The target is a DUF3168 domain-containing protein from Notoacmeibacter, or possibly a single domain of that protein. The site of interest lies mainly on its beta strands, with a few helical residues alongside, and the binder is an 84-residue minibinder.

Target sequence: MMTPAFTLQKAIYQWLSSDASLMAMLSGPGFYDAPSPGARFPYVTFGRASGFDWSSGMERGQEIFLTLQVWSNRRGRREAATVMKTIETRLRDFTPQRDGLRLILLDCEMQEIKHDSEAALYRGTARYRALVEEVETA

Starting binder sequence: GKLYVRIIFYDYDDDYYREFRGHFDDDDDDDELERLKRRLRDFLEDLDDFIDFDLVIDFLRAGRNGEYDYENDGYVLRIEVFED

Structure prediction before any mutation:
């Protein structure tokens, strides 16, 4: 049985990768598990998802943290920022489908965009917090 | 109601953009407020030369909806507090 954190991350990946507007901004497969040498820009990496029991009033609740990174080789931070905004907009309508999870909230808690001058890259980072409840499916 | 906080910091010299987002309800318990304060402190940890944690907290506690902007040739700081 997959953990709720892994289940949520997979559902988010499927939701994001099905969005034509977002995929049109990305190169190649668009998403990787880690920074990929030779990948064409821009692209997105998923970090590992972390999950913790959320015991306050909820028997099967989980608090989940997800980090996404956007990698860009354009001058200036605009491309990374635009991809991050597109991801955030797409996630506003996200709800897990057939995953045994009920999404209680999904918030972007922090964003940053940093220039790596040696690599001539911009790295955007967005941290999301989710509260979910495990539910039985009919 | 629910209050939202957004803090934007951009360092022109390092080309480094950071943005904090948080929210709380006036009626929320102390645990969610303490979580927000801890997240805010972590966010400001690298910015303590520019932003004082206690001043940000004081703005939030004093505040109705508001927007605070500061810019010089080195950085931009913006603090927004608004209702849902």
């Amino acid at each position: 049985m997959m953990t709720p954190a892994f289940t949520l991350q997979k559902a988010i990946y499927q939701w994001l990768s099905s969005d034509a507007s977002l995929m049109a901004m990305l190169s190649g497969p668009g998403f990787y598990d880690a920074p990929s040498p030779g990948a064409r820009f821009p692209y997105v990496t998923f970090g590992r998802a972390s999950g913790f029991d959320w015991s306050s009033g909820m028997e099967r609740g989980q608090e989940i943290f997800l980090t996404l990174q956007v990698w860009s080789n354009r001058r200036g931070r605009r491309e990374a920022a635009t991809v991050m905004k597109t991801i955030e907009t797409r996630l506003r309508d996200f709800t897990p489908q057939r995953d045994g999870l009920r999404l209680i909230l999904l918030d972007c808690e922090m964003q940053e965009i940093k220039h790596d001058s040696e690599a001539a890259l911009y790295r955007g980072t967005a941290r999301y917090r989710a509260l979910v409840e495990e539910v039985e499916t009919a | 109601g629910k209050l939202y906080v957004r803090i934007i910091f951009y360092d022109y010299d390092d080309d480094y953009y950071r943005e904090f987002r948080g929210h709380f309800d006036d009626d929320d318990d102390d645990d969610e407020l303490e979580r927000l304060k801890r997240r805010l402190r972590d966010f400001l940890e690298d910015l303590d030369d520019f932003i004082d944690f206690d001043l940000v907290i004081d703005f939030l506690r004093a505040g109705r909806n508001g927007e605070y902007d500061y810019e010089n040739d080195g950085y931009v700081l913006r603090i927004e507090v608004f209702e849902d």

Every structure and outcome here comes from computational prediction, and none has been confirmed by experiment.

At the start, the binder's second strand lies along a target strand, making backbone hydrogen bonds to the target's Glu109, Gln111 and Ile113. The binder's first helix faces the target's Phe65, Glu109 and Arg129. Each variant is built on the running best and compared with it.

## Variant 1: Tyr10 and Phe20

We begin with asparagine in place of Tyr10 and tyrosine in place of Phe20. Tyr10 rests against the target's Arg77, while Phe20 only grazes the target's Glu109.

Predicted affinity decreases, so we keep the starting design. Asn10 hydrogen-bonds to Arg77, and Tyr20 is as marginal as its predecessor. The binder's Tyr17 also loses its packing against the target's Arg77 and Ile113. A small amide may be a poor substitute for a ring beside arginine, though the two mutations cannot be separated.

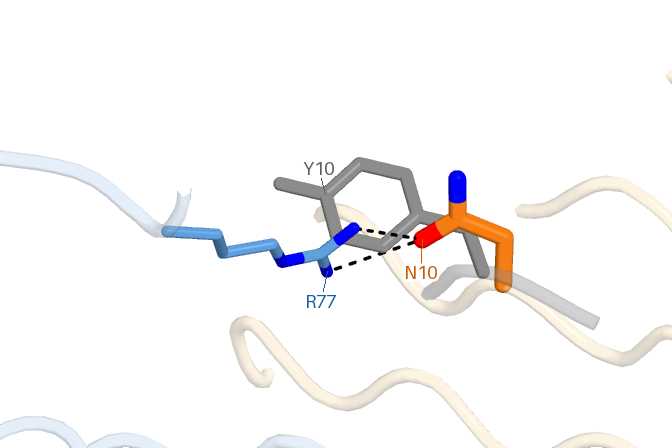
Asparagine in place of Tyr10 near the target's Arg77, with the old side chain in gray, the new one in orange and the target in blue. Throughout, dashed lines are the polar contacts of just the one model drawn; the text counts only contacts that most of the models share.

## Variant 2: Tyr17

Now we put lysine in place of Tyr17. This second-strand tyrosine lies against the target's Arg77 and Ile113, and its backbone pairs with that of Ile113.

The variant ranks far lower and is dropped. The prediction finds no reliable binding position, so we have no new contacts to read. Plausibly, lysine both removes the ring's packing surface and brings a positive charge up to the positive Arg77.

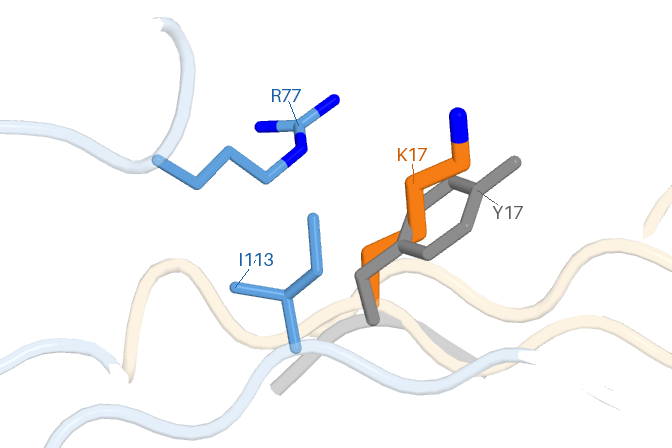
Lysine in place of Tyr17, overlaid on the earlier design's pose, with the target's Arg77 and Ile113.

## Variant 3: Leu77

Next comes phenylalanine in place of the binder's Leu77, a fourth-strand residue with no stable contact to the target.

This mutation is predicted to strengthen binding, and the variant becomes the running best. Phe77 makes no lasting contact either, so the interface does not explain the gain. The larger side chain might improve packing within the binder, but that is conjecture.

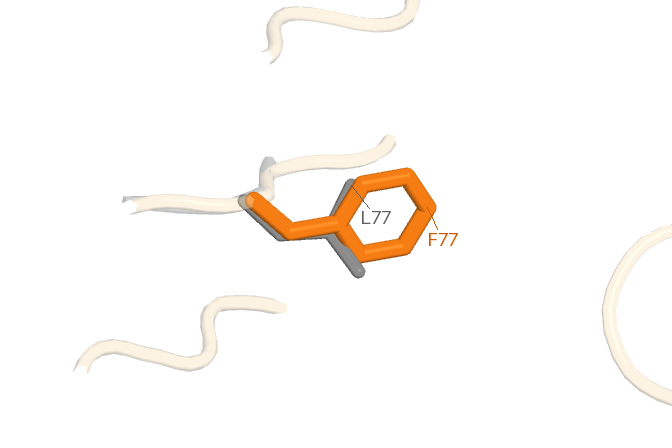
Phenylalanine in place of the binder's Leu77, with no target residue close enough to draw.

## Variant 4: Glu32 and Arg39

On the first helix, we try proline in place of Glu32 and lysine in place of Arg39. Glu32 forms a salt bridge with the target's Arg129. Arg39 holds the target's Glu109 through packing, a salt bridge and a hydrogen bond to its backbone.

Predicted affinity decreases sharply, and neither mutation is kept. Pro32 has no steady partner. Lys39 retains the salt bridge but loses the packing and the backbone bond, and it sits near the like charge of Arg129. Proline can disturb a helix, and lysine lacks arginine's broad hydrogen-bonding head, so either could be responsible.

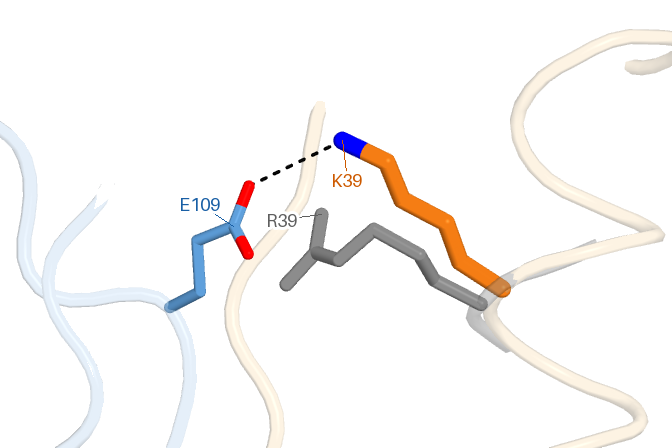
Lysine in place of Arg39, with the target's Glu109.

## Variant 5: Tyr16 and Glu32

Here we have glutamine in place of both Tyr16 and Glu32. Tyr16 lies across the target's Glu112 and Lys114 and hydrogen-bonds to Glu112, while Glu32 pairs with the target's Arg129.

The pair is predicted to weaken binding greatly and is discarded. Gln16 keeps only the contact with Lys114, and Gln32 leans on the target's Trp54 instead of Arg129. The binder's Asp15 also loses hold of the target's His115. The likely cost is some combination of lost aromatic surface and lost charge pairing.

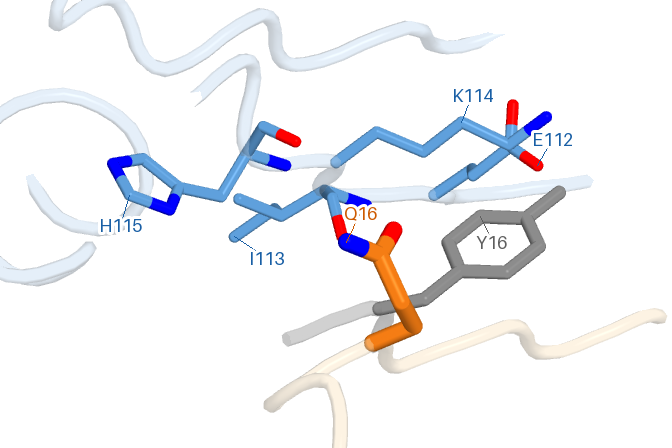
Glutamine in place of Tyr16, with the target's Glu112, Ile113, Lys114 and His115.

## Variant 6: Tyr16 and Tyr17

This variant has methionine in place of Tyr16 and aspartate in place of Tyr17. The first tyrosine covers the target's Glu112 and Lys114; the second meets the target's Arg77 and pairs with the backbone of Ile113.

It ranks lower, and the running best stands. Met16 preserves the packing but not the hydrogen bond to Glu112. Asp17 keeps the backbone pairing and forms a salt bridge with Arg77, while the binder's Glu32 loses its bridge to the target's Arg129. An attractive new charge pair apparently cannot make up for replacing both rings.

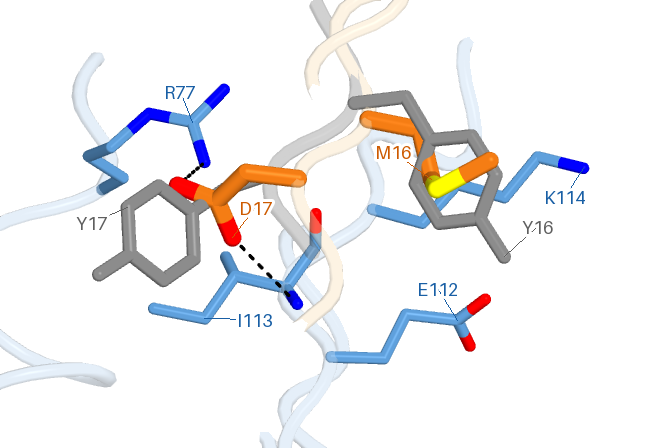
Methionine in place of Tyr16 and aspartate in place of Tyr17, with the target's Arg77, Glu112, Ile113 and Lys114.

## Variant 7: Arg35 and Gly63

We now put tyrosine in place of Arg35 and asparagine in place of the binder's Gly63. Arg35, on the first helix, forms salt bridges with the target's Glu63 and Glu109 and lies against Phe65 and the like-charged Arg129. Gly63 is a loop residue without a stable target contact.

Predicted affinity increases, and both mutations enter the running best. Tyr35 nestles against the target's Phe65, Glu109 and Arg129 and hydrogen-bonds to Glu109, while Asn63 makes no steady contact. A neutral ring probably suits this mixed patch by offering surface without repelling Arg129, although this variant alone cannot divide the credit.

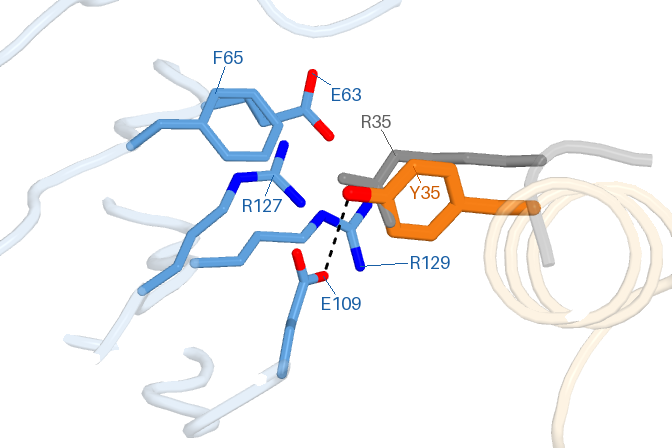
Tyrosine in place of Arg35, with the target's Glu63, Phe65, Glu109, Arg127 and Arg129.

## Variant 8: Glu19

The mutation here is glutamine in place of Glu19, whose backbone hydrogen-bonds to that of the target's Gln111.

The variant ranks lower and is set aside. That backbone bond survives, but the surroundings shift. The binder's Asp15 gains a salt bridge to the target's Arg77 and loses its backbone bond to His115, and the binder's Tyr17 comes off Arg77. The negative charge may help seat the strand, though no direct contact shows how.

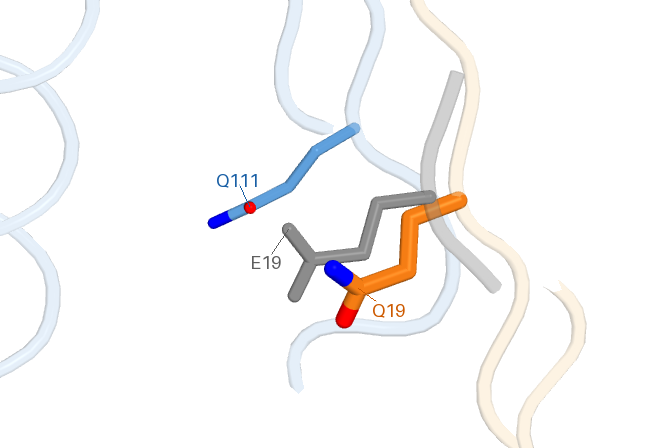
Glutamine in place of Glu19, with the target's Gln111.

## Variant 9: Glu80

On the fourth strand, we try threonine in place of Glu80, which has no lasting contact with the target.

Predicted affinity is essentially unchanged, and we keep glutamate. Thr80 finds no partner either, consistent with a position that has little bearing on the interface.

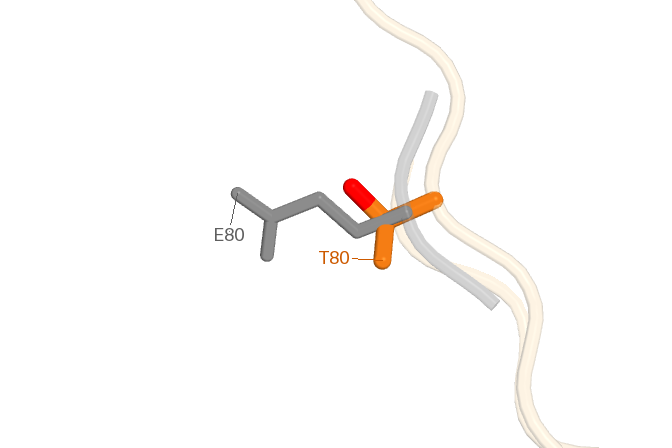
Threonine in place of Glu80, with no target residue within drawing range.

## Variant 10: Phe82

Along the same strand, we put glutamate in place of Phe82, another residue that makes no stable target contact.

This is predicted to weaken binding substantially, so phenylalanine stays. Glu82 does not engage the target, yet the binder's Asp15 loses its backbone bond to the target's His115, and the binder's His23 loses its hydrogen bond to the target's Asp107. These lie at opposite ends of the pairing strand, suggesting that Phe82 supports the fold that presents it.

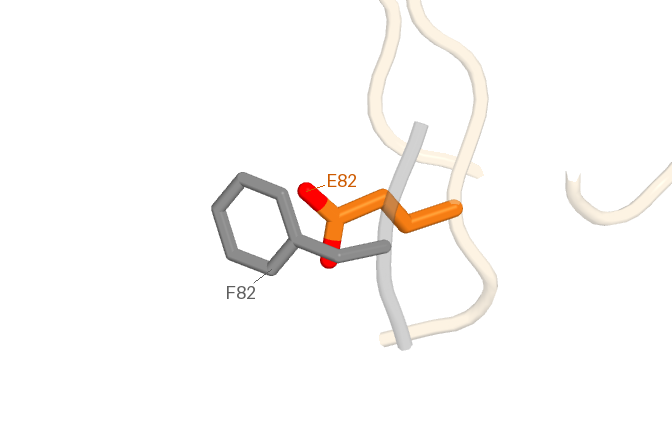
Glutamate in place of Phe82, with no target residue near enough to show.

## Variant 11: Gly1 and Glu19

This one combines methionine in place of Gly1 with glutamine in place of Glu19. Gly1 has no steady target partner, and Glu19 pairs with the backbone of the target's Gln111.

Predicted affinity decreases steeply, and both are rejected. Gln19 adds a hydrogen bond to Gln111, but again the binder's Asp15 leaves the target's His115 and Tyr17 leaves the target's Arg77. Met1 makes no stable contact, so it is unclear why the loss exceeds that for Gln19 alone.

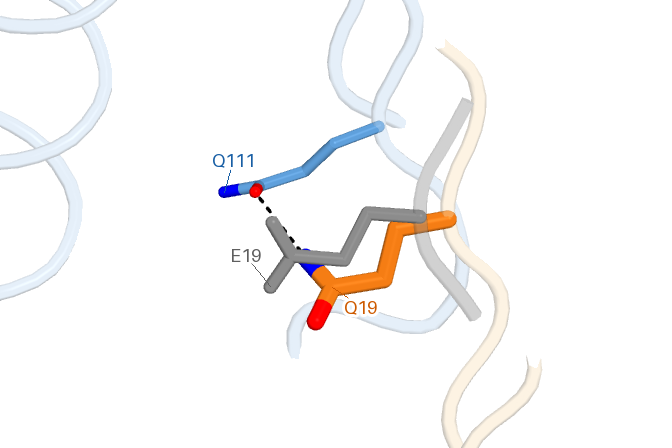
Glutamine in place of Glu19 in this double mutant, with the target's Gln111.

## Variant 12: Lys2 and Tyr35

Now we have leucine in place of Lys2 and arginine in place of Tyr35. Lys2 does not steadily touch the target, whereas Tyr35 sits against the target's Phe65, Glu109 and Arg129.

The combination ranks much lower and is not carried forward. Leu2 gains no contact, and Arg35 lies against the target's Trp54 instead of the tyrosine's patch. The binder's Glu32 loses its salt bridge to Arg129, and Arg39 its bond to the Glu109 backbone. The helix seems to have shifted, though Leu2 may share the blame.

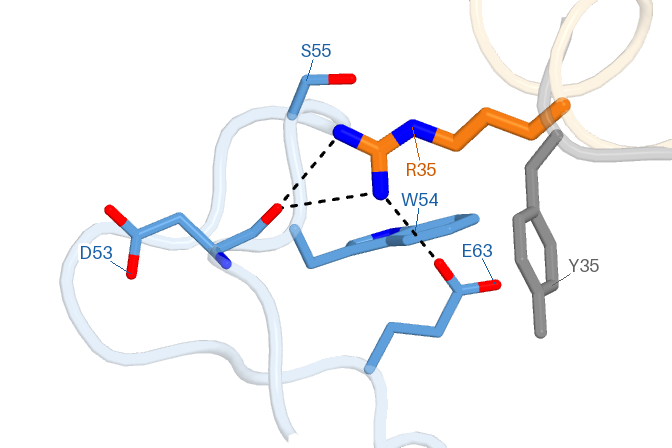
Arginine in place of Tyr35, with the old binder overlaid on the new pose and the target's Asp53, Trp54, Ser55 and Glu63.

## Variant 13: Asp48

In a binder loop, we put glutamate in place of Asp48, which has no stable target partner.

The variant ranks about level with the running best, which we retain. Glu48 makes no steady contact either, and a slightly longer side chain of the same charge appears to matter little.

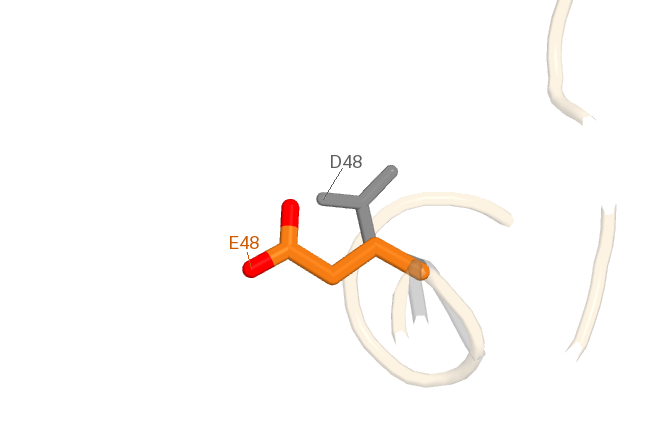
Glutamate in place of Asp48, with no target residue close enough to appear.

## Variant 14: Tyr17 and Arg39

Here the mutations are phenylalanine in place of Tyr17 and tyrosine in place of Arg39. Tyr17 lies on the target's Arg77 and Ile113, and Arg39 grips the target's Glu109.

Together they are predicted to weaken binding markedly, and we keep neither. Phe17 holds on to Ile113 but not Arg77, while Tyr39 merely brushes Glu109. Losing the salt bridge and the hydrogen bond to the Glu109 backbone is a likely cost, and the missing hydroxyl at position 17 may add to it.

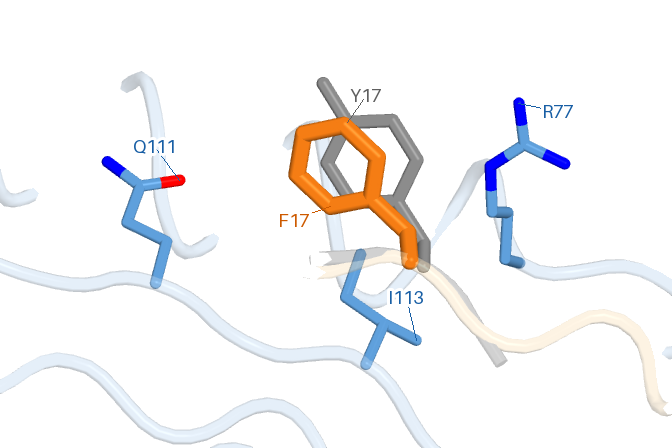
Phenylalanine in place of Tyr17, with the target's Arg77, Gln111 and Ile113.

## Variant 15: Tyr17 and Arg21

We pair phenylalanine in place of Tyr17 with lysine in place of Arg21. Tyr17 contacts the target's Arg77 and Ile113. Arg21 forms a salt bridge with the target's Glu88, lies along Cys108 and Glu109, and pairs with the Glu109 backbone.

The variant ranks far lower and is abandoned. Both positions keep their backbone bonds, and Lys21 keeps the salt bridge. However, Lys21 loses arginine's packing, and Phe17 rests on the target's Gln111 instead of its former partners. Preserving charge and aromaticity seems insufficient when the side chains fit differently.

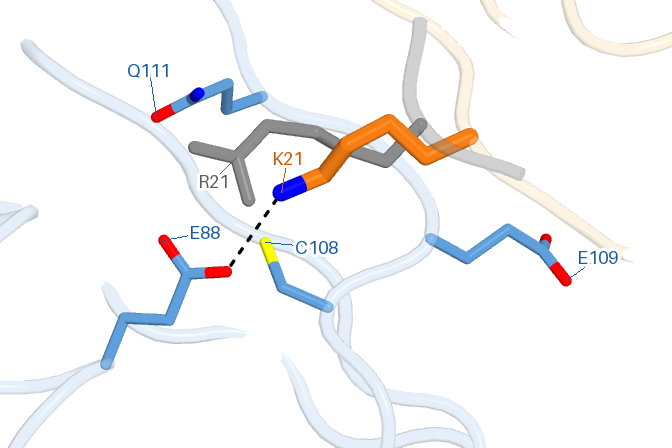
Lysine in place of Arg21, with the target's Glu88, Cys108, Glu109 and Gln111.

## Variant 16: Leu3

On the first strand, we try isoleucine in place of Leu3, a residue with no lasting target contact.

Predicted affinity holds roughly steady, and leucine remains. Ile3 also makes no stable contact, and the fold presumably accommodates either of these similar hydrophobic side chains.

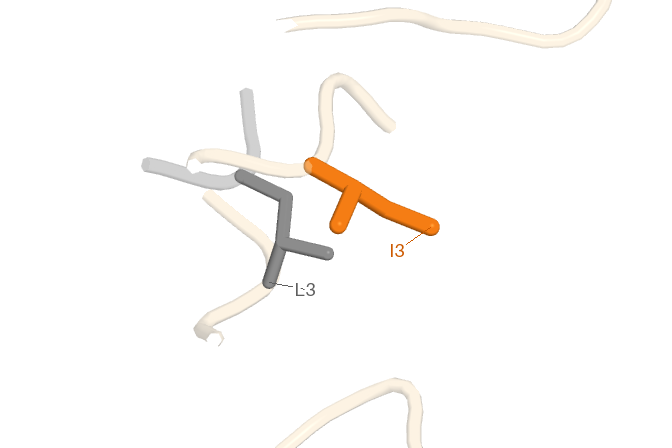
Isoleucine in place of Leu3, with no target residue nearby to draw.

## Variant 17: Tyr35

This variant carries only arginine in place of Tyr35, whose ring meets the target's Phe65, Glu109 and Arg129 and whose hydroxyl can hydrogen-bond to Glu109.

Predicted affinity decreases greatly, so tyrosine stays. Arg35 again settles against the target's Trp54, and the binder's Glu32 again loses its salt bridge to Arg129. Because Asn63 is still present, this isolates the value of tyrosine in the running best. Arginine did occupy the original patch in the starting design, but repulsion from Arg129 may make that arrangement less secure.

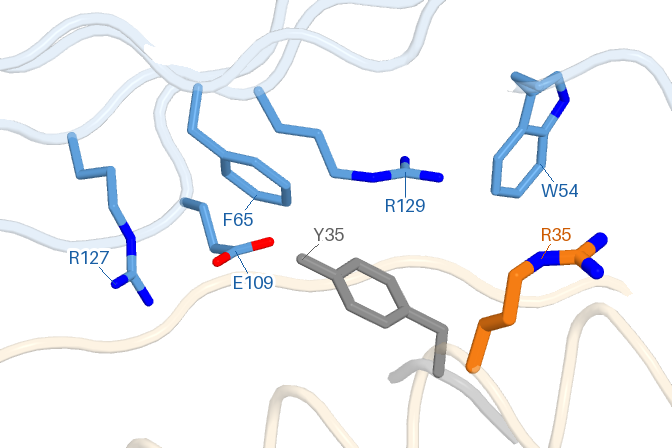
Arginine in place of Tyr35, with the target's Trp54, Phe65, Glu109, Arg127 and Arg129.

## The resulting design

The overall best is variant 7, with tyrosine in place of Arg35, asparagine in place of Gly63 and phenylalanine in place of Leu77. It ranks far higher than the starting design, and its interface is predicted with confidence.

Final binder sequence: GKLYVRIIFYDYDDDYYREFRGHFDDDDDDDELEYLKRRLRDFLEDLDDFIDFDLVIDFLRANRNGEYDYENDGYVFRIEVFED

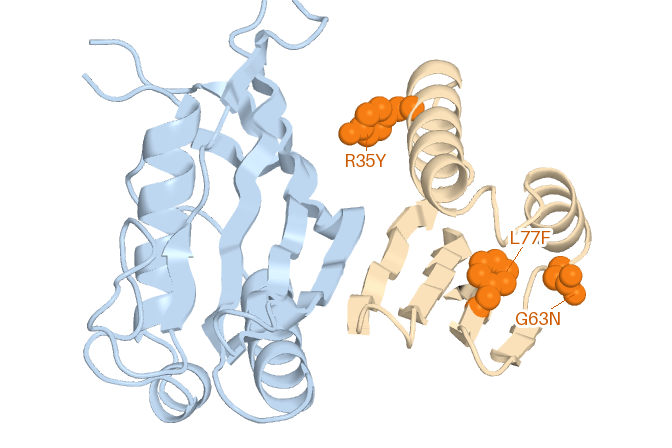
The whole final complex, with the target in pale blue, the binder in pale orange and the side chains that differ from the start as orange spheres.

So what does this target want? The predictions favor a binder strand that pairs with the target's backbone from Glu109 to His115. On the binder, they favor tyrosines at 10 and 17 against the target's Arg77, tyrosine at 16 across its Glu112 and Lys114, glutamate at 19, and arginine at 21 reaching its Glu88. The binder's Asp15 and His23 hold the strand's ends, though neither was mutated.

On the binder's helix, the predictions favor a neutral aromatic side chain, tyrosine, at 35 against the target's Phe65, Glu109 and Arg129. It is flanked by glutamate at 32 for Arg129 and arginine at 39 for Glu109. Away from the interface, they favor phenylalanine at binder positions 77 and 82, perhaps to support the fold.

They argue most clearly against positive charge at binder positions 17 and 35, each beside a target arginine, against glutamine at 19 and against glutamate at 82. The evidence against other replacements for the interface tyrosines and arginines, or for Glu32, is less direct because it comes from paired mutations. Across these variants, the predictions favor keeping aromatic packing and the paired strand intact over gaining an isolated salt bridge or hydrogen bond.